Q: An arginine, with another right beside it, marks one edge of a strongly basic site on the bacterial SsrA-binding protein. That protein is the target, and the binder is a 63-residue minibinder.

Target: MRIFNKRARFEYELTPERVEAGIVLKGVEAKSFRDNRIDLSQSHVRVLDGEVYLINANIPAKGILKYEPTRMRKLLLHRNEILALVTKTKQKNLQIVPTMMYNKHRRIKLELTLGKSKRKFEKKDSIKQKDVERDLALELKTRG

Starting binder: DEYEEEMERAFLERVRAFIRRYLASGERLPVSELLDLFELNDPGGGFIISEEDFEEILEELRQ

Predicted complex (target, then binder):
Amino acid sequence: MRIFNKRARFEYELTPERVEAGIVLKGVEAKSFRDNRIDLSQSHVRVLDGEVYLINANIPAKGILKYEPTRMRKLLLHRNEILALVTKTKQKNLQIVPTMMYNKHRRIKLELTLGKSKRKFEKKDSIKQKDVERDLALELKTRG
Amino acid sequence: DEYEEEMERAFLERVRAFIRRYLASGERLPVSELLDLFELNDPGGGFIISEEDFEEILEELRQ
């Protein structure tokens, strides 16, 4: 099972570096993973007091009172991995980007990478290309 | 690593303990509903179990 962050490559220019993290989920959230009902598109990663958290990932769940589907979730990394990520983000002015949630057998994992926010110009070109493709499709329809 | 192996064993022991309580209750539920109840009650961690693996453990403990 693999659940991709659909916005990662649209929002960021990603480096080839990859880090695998564990993630602490509630039992009902593991069910949502099994059901492919997790949305990572608005999520980001933040380091707080030496720990790494997944922020604003939407994991719906039923049957729990006062449940927040976008609650913060602690990521499990070795200390040397955390230090390496913090150092590289500061030195290269990069952000930690969650790219995919997946399982290795019974273990749920989150793939992290480093990325830089795309420039306004690069996002504009992507939108312009989609508009051209839409206009061409419309033109072909009207011709028949 | 050794820590993840210990945590996974602990997860599987929670699965077994839940199934033993179910079998002692005398209730009869479909496997999919039983797995849903386990997940609802489990504090969690970083682990999942497939319905097939859950059913395999259920059948093992019925004997």

How do the two meet?

A: Every structure and binding effect here is a model's prediction, not an experimental finding. The arginines are target R106 and R107, which form salt bridges with glutamates on binder helix 1. Binder helix 2 lies against target V28, K31 and R34, and the loop after it makes backbone hydrogen bonds to target L25, R106 and I108. Each candidate is a mutated binder, built on and compared with the best design so far, called the reference.

Q: Start with I48F, in that loop. Is it better, worse or a tie?

A: A predicted tie, so the reference stands. Binder I48 rests against target F33, R106 and I108. Phenylalanine keeps these contacts and the backbone hydrogen bond to R106, and also reaches target R34 and N103. There seems to be room for a ring, but no reward for it.

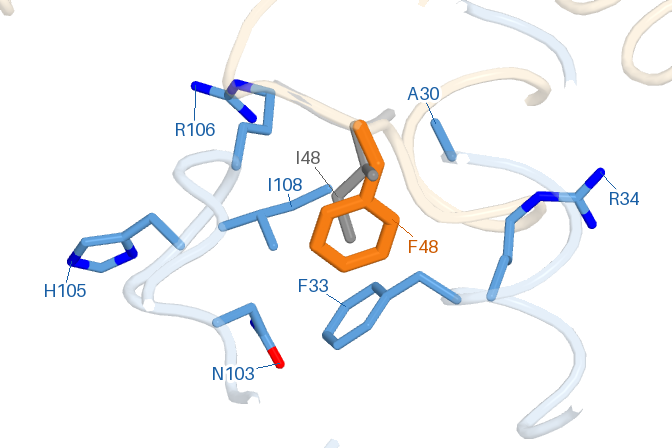
I48F is shown with the old side chain in gray, the new one in orange, and target residues including F33, N103 and I108 in blue. The close-ups each come from a single predicted structure, whose polar contacts are dashed; some don't hold up in repeat predictions, and the text doesn't count them.

Q: Does L35W, in helix 2, compromise binding?

A: Yes, severely, in the prediction. Binder L35 lies against target R34, whereas the tryptophan candidate cannot be placed reliably on the target. Leucine may suit the arginine's hydrocarbon stem where a bulky indole does not fit.

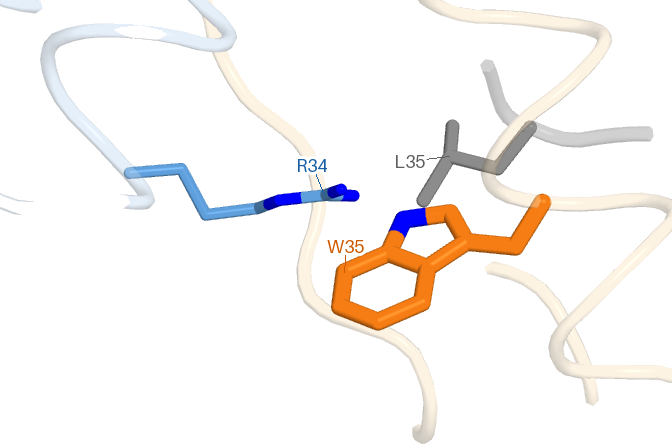
L35W is shown beside target R34.

Q: What is the estimate for E39S+D42Q, in helix 2 and the loop: does it improve, impair or maintain binding?

A: It is expected to impair binding greatly. Binder E39 forms a salt bridge with target R34 and leans on K31, while binder D42 only grazes target G27. Serine would give up both charge and reach, but the new pose is uncertain and neither mutation can be blamed alone.

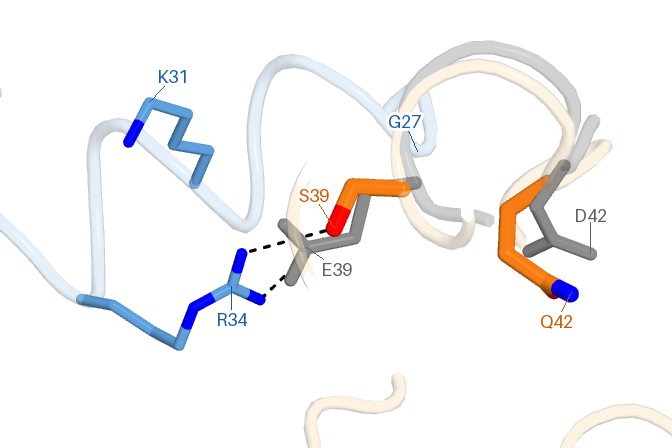
E39S+D42Q is shown with target G27, K31 and R34.

Q: In the model, does L35D tighten or loosen the complex?

A: It loosens the modelled complex sharply, leaving no dependable pose. An acid near target R34 sounds attractive, but aspartate is short and lacks leucine's nonpolar surface. With tryptophan also losing, this position appears to prefer a medium-sized hydrophobic side chain.

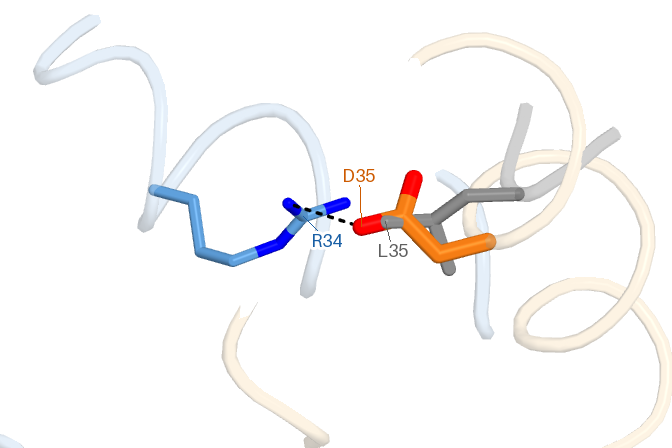
L35D is shown next to target R34.

Q: Would the binder bind better or worse with the loop mutations P43Y+F47I?

A: Far worse, by prediction. Binder P43 brushes target L25, K26 and G27, and binder F47 lies against target R107. Losing proline may relax the loop, and isoleucine has no flat face to offer an arginine. The candidate has no trustworthy pose, and the two effects cannot be separated.

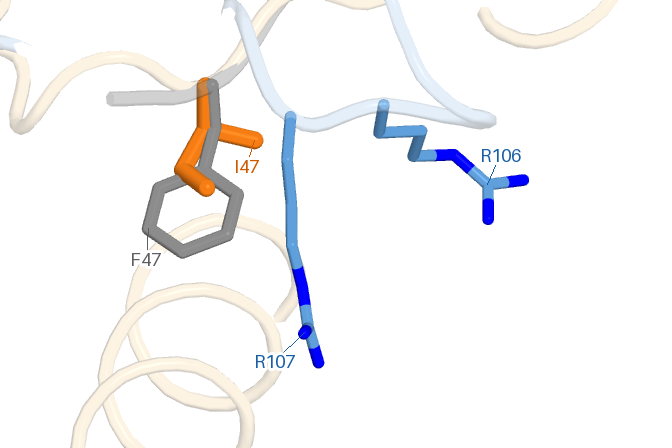
F47I is shown with target R106 and R107.

Q: How would you tag I48Y+L61V: better, worse or tie?

A: A computed tie. Tyrosine keeps the backbone bond to target R106 while losing the packing there, and it adds contact with target R34 and a hydrogen bond to N103. Binder position 61, in helix 3, has no lasting contact either way. Again, extra reach at position 48 brings no evident gain.

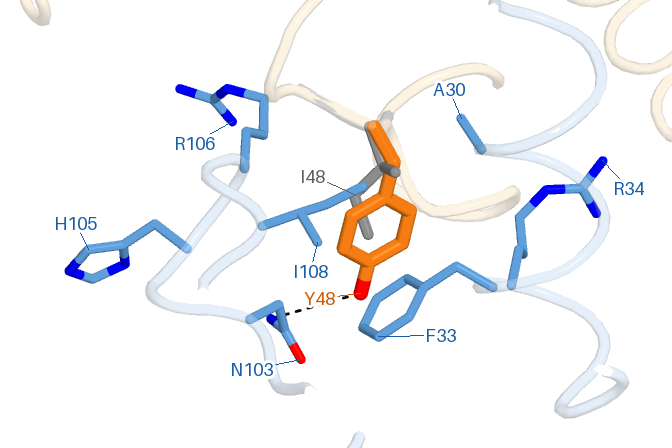
I48Y is shown among target residues including F33, R34, N103 and I108.

Q: Does E8L, in helix 1, compromise binding relative to the reference?

A: Yes, predicted binding is weaker. Binder E8 forms salt bridges with target R106 and R107. Leucine merely rests against R106, and binder L12 loses its own contact with that arginine. Nonpolar contact seems a poor substitute for charge pairing here.

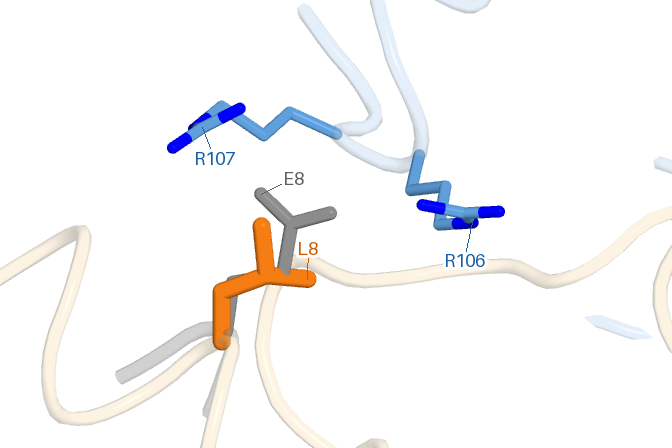
E8L is shown with target R106 and R107.

Q: Is L35W+E39D likely to improve, impair or maintain binding?

A: The prediction is that it impairs binding. Both original residues touch target R34, and aspartate keeps the charge of binder E39 on a shorter arm. The loss is smaller than with L35W alone, but without a reliable pose the contacts cannot say why.

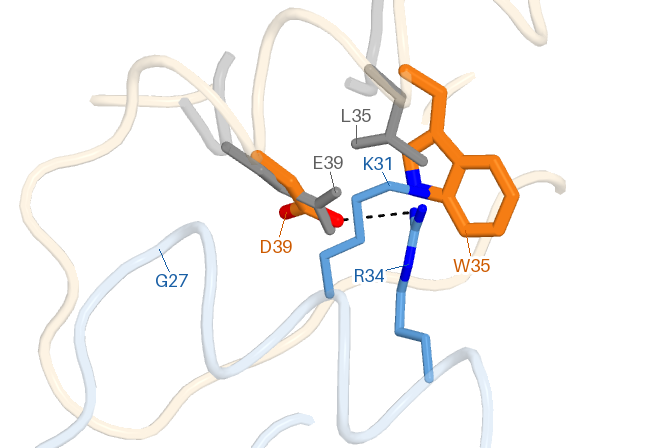
L35W+E39D is shown with target G27, K31 and R34.

Q: Does R28K+I48A tighten or loosen the modelled complex?

A: It loosens it in the model. Binder position 28, in a loop, makes no steady contact with either side chain. Alanine at 48 keeps the backbone bond and still touches target I108, but gives up packing against F33 and R106. That lost surface is the likelier cause, though neither mutation appears alone.

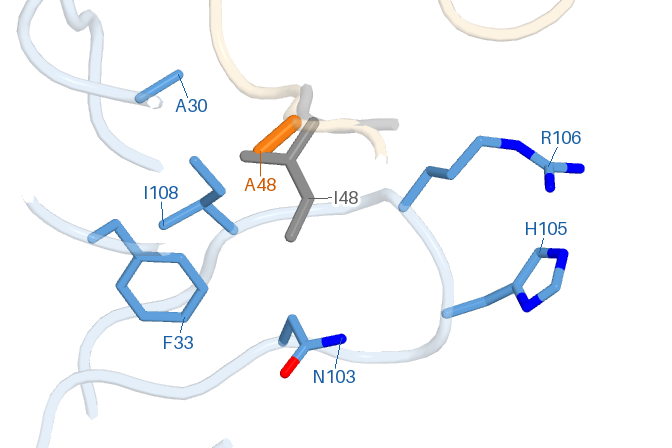
I48A is shown with target residues including F33, R106 and I108.

Q: Would binding be better or worse after L40Y, in helix 2?

A: Neither; it is expected to be similar. Binder L40 touches target V28 and G63, and tyrosine keeps V28 while trading G63 for I64, apparently an even exchange. The starting binder remains the reference.

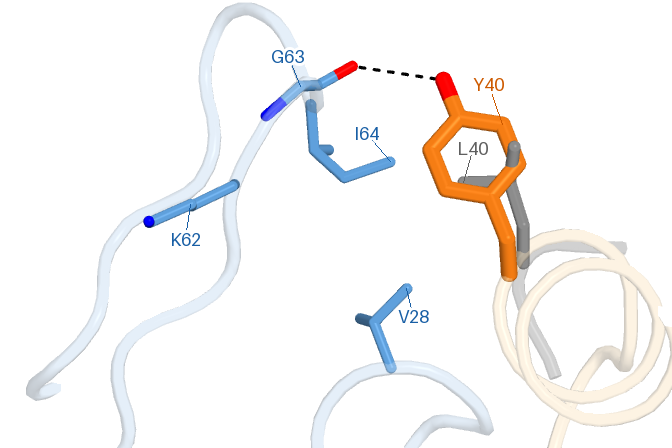
L40Y is shown with target V28, K62, G63 and I64.

Q: Better, worse or tie for E39Y?

A: Better, as computed, and it becomes the reference. Tyrosine keeps the backbone bond to target V28 and lies along G27, K31 and R34. The salt bridge to R34 goes, as does the one between binder D36 and target K31. A ring covering the nonpolar parts of this target helix seems worth more than those charge pairs.

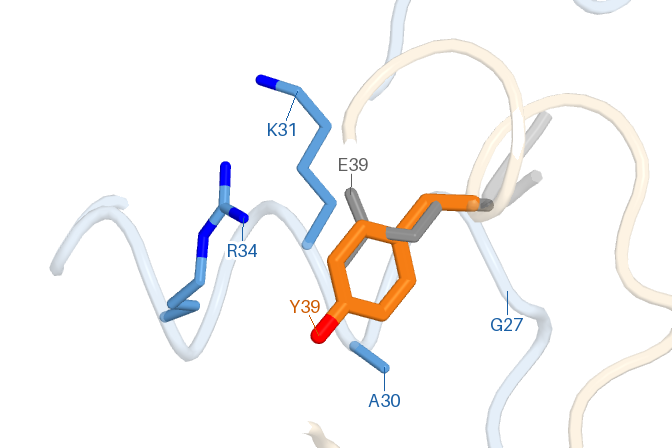
E39Y is shown with target G27, A30, K31 and R34.

Q: Does adding E5N+I48V compromise binding?

A: No, it matches the reference in the prediction, and is not carried forward. In helix 1, asparagine turns the glancing contact of binder E5 with target R107 into a hydrogen bond. Valine keeps target A30, R106 and I108 but loses F33 and N103, while binder D36 regains its bridge to target K31. Gains and losses may cancel.

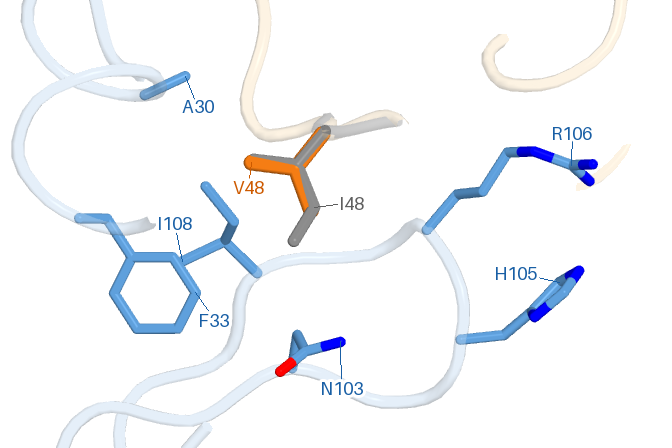
I48V is shown with target residues including A30, F33, R106 and I108.

Q: And your estimate for E4L, in helix 1?

A: It likely impairs binding, according to the model. Binder E4 lies against target R107 and forms salt bridges with it and K109, whereas leucine hardly reaches either. As at binder position 8, the basic patch appears to want an acid.

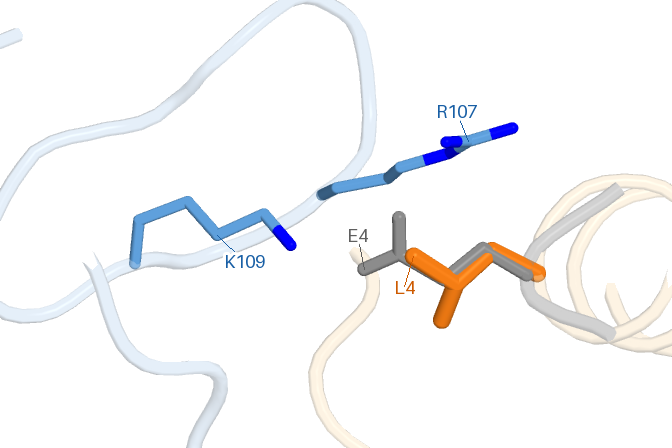
E4L is shown with target R107 and K109.

Q: Does D42W, in the loop, make the complex tighter or looser?

A: Tighter in the model, so it joins E39Y in the reference. Binder D42 by now has a backbone hydrogen bond to target G27. Tryptophan keeps it and also settles against that glycine, and binder D36 bridges to target K31 again. Having no side chain, glycine plausibly leaves an open surface for a broad ring to cover.

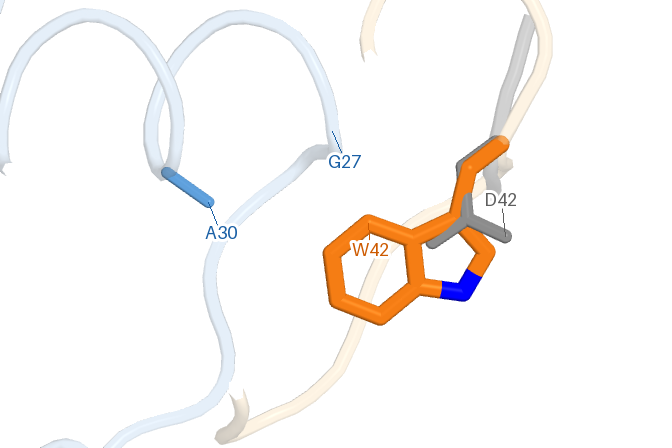
D42W is shown with target G27 and A30.

Q: Next door, would P43K bind better or worse?

A: Much worse, the prediction suggests. In the reference, binder P43 makes a backbone hydrogen bond with target G27; with lysine, no convincing pose emerges. Proline may hold the loop in shape, which would also fit the P43Y+F47I result, and a positive charge may be unwelcome on so basic a site.

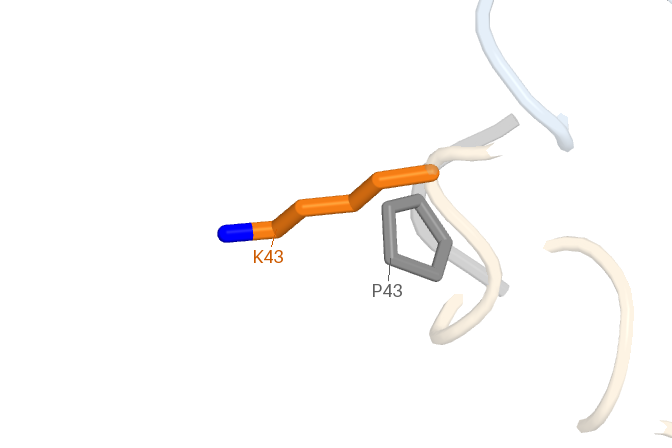
P43K is shown with no target residue close enough to be drawn.

Q: Which tag fits F47W: better, worse or tie?

A: Worse, by a large predicted margin. Tryptophan touches target R106 and R107 just as phenylalanine does, but binder E4 and E8 both lose their salt bridges to R107, and E4 its packing there too. The larger ring may disturb how that arginine meets helix 1.

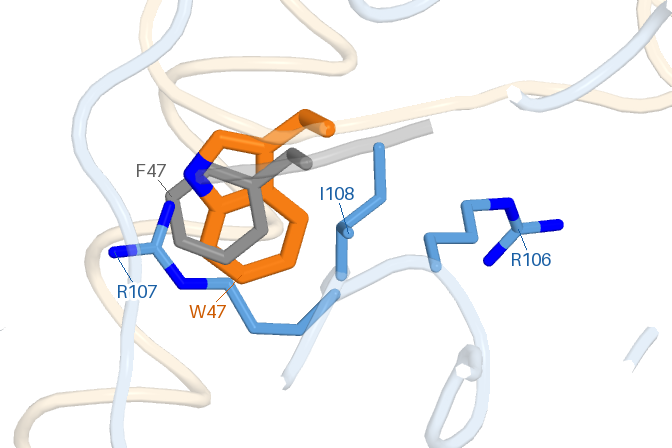
F47W is shown with target R106, R107 and I108.

Q: Is binding compromised by E4I+L40H?

A: Yes, it is predicted to weaken. Isoleucine still touches target R107 but cannot form salt bridges with it or K109, while histidine keeps the contact with target G63. Binder D36 also loses its bridge to target K31, and binder Y39 its contact with target G27. The missing acid fits the E4L result, though histidine may contribute.

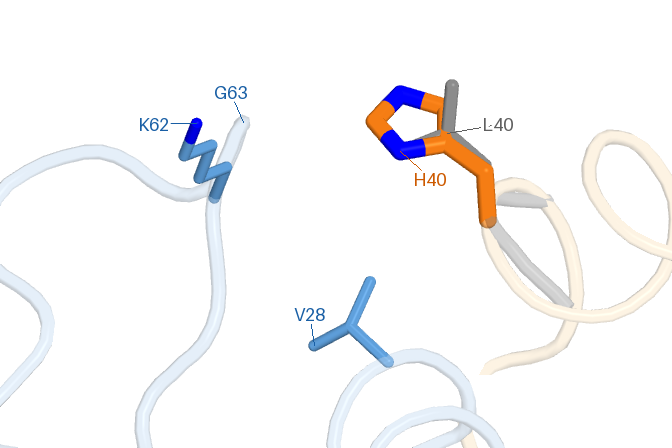
L40H is shown with target V28, K62 and G63.

Q: Should E2P+E5D, in helix 1, improve, impair or maintain binding?

A: It is expected to improve binding, and both mutations are kept. Where binder E5 only skims target R107, the shorter aspartate forms a salt bridge. Binder position 2 has no steady contact before or after, though proline can suit the first turn of a helix. The bridge is a plausible cause, but the pair shares the credit.

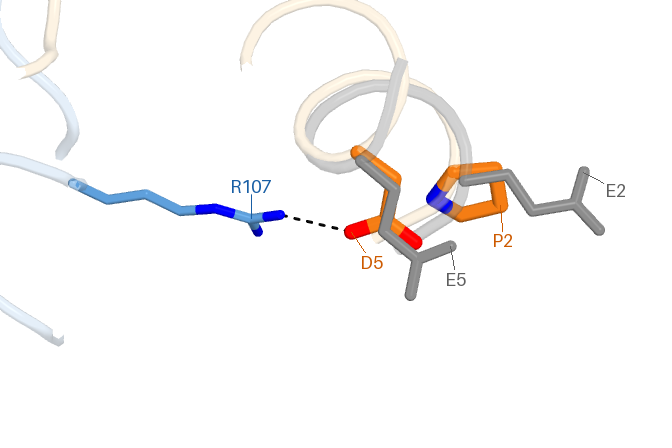
E2P+E5D is shown with target R107.

Q: Which candidate is best overall?

A: The one carrying E2P+E5D+E39Y+D42W. It is predicted to bind far better than the starting binder, and its interface is modelled with confidence.

Final binder: DPYEDEMERAFLERVRAFIRRYLASGERLPVSELLDLFYLNWPGGGFIISEEDFEEILEELRQ

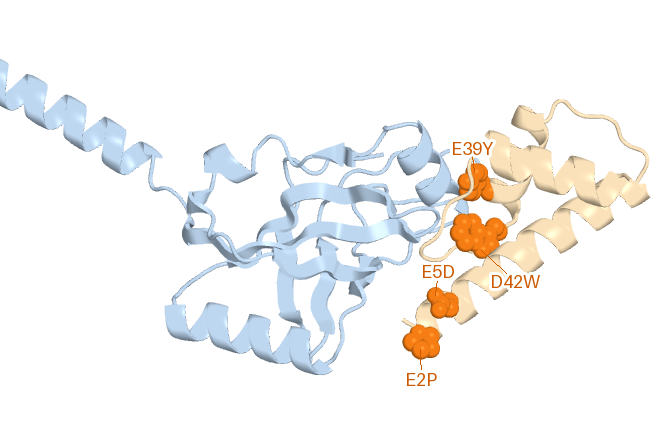
The whole final complex is shown with the target in pale blue, the binder in pale orange, and side chains that differ from the start as orange spheres.

Q: So what does this target want from a binder?

A: The predictions favor acids facing target R106, R107 and K109. Binder E4, D5 and E8 supply them from helix 1, joined by the unvaried D53 in helix 3, with F47 lying against target R107. Around target G27, A30 and K31, they favor aromatic rings at binder positions 39 and 42, with leucine at 35 against target R34.

They also favor keeping the binder loop's P43, along with the backbone hydrogen bonds made by W42, G45, G46 and I48. Binder position 48 accepts side chains from valine to tyrosine in these candidates, though alanine appears too small, and position 40 takes leucine or tyrosine.

The changes to avoid, on these predictions, are hydrophobic replacements for binder E4 or E8, tryptophan or aspartate at 35, tryptophan at 47, and loss of the proline at 43.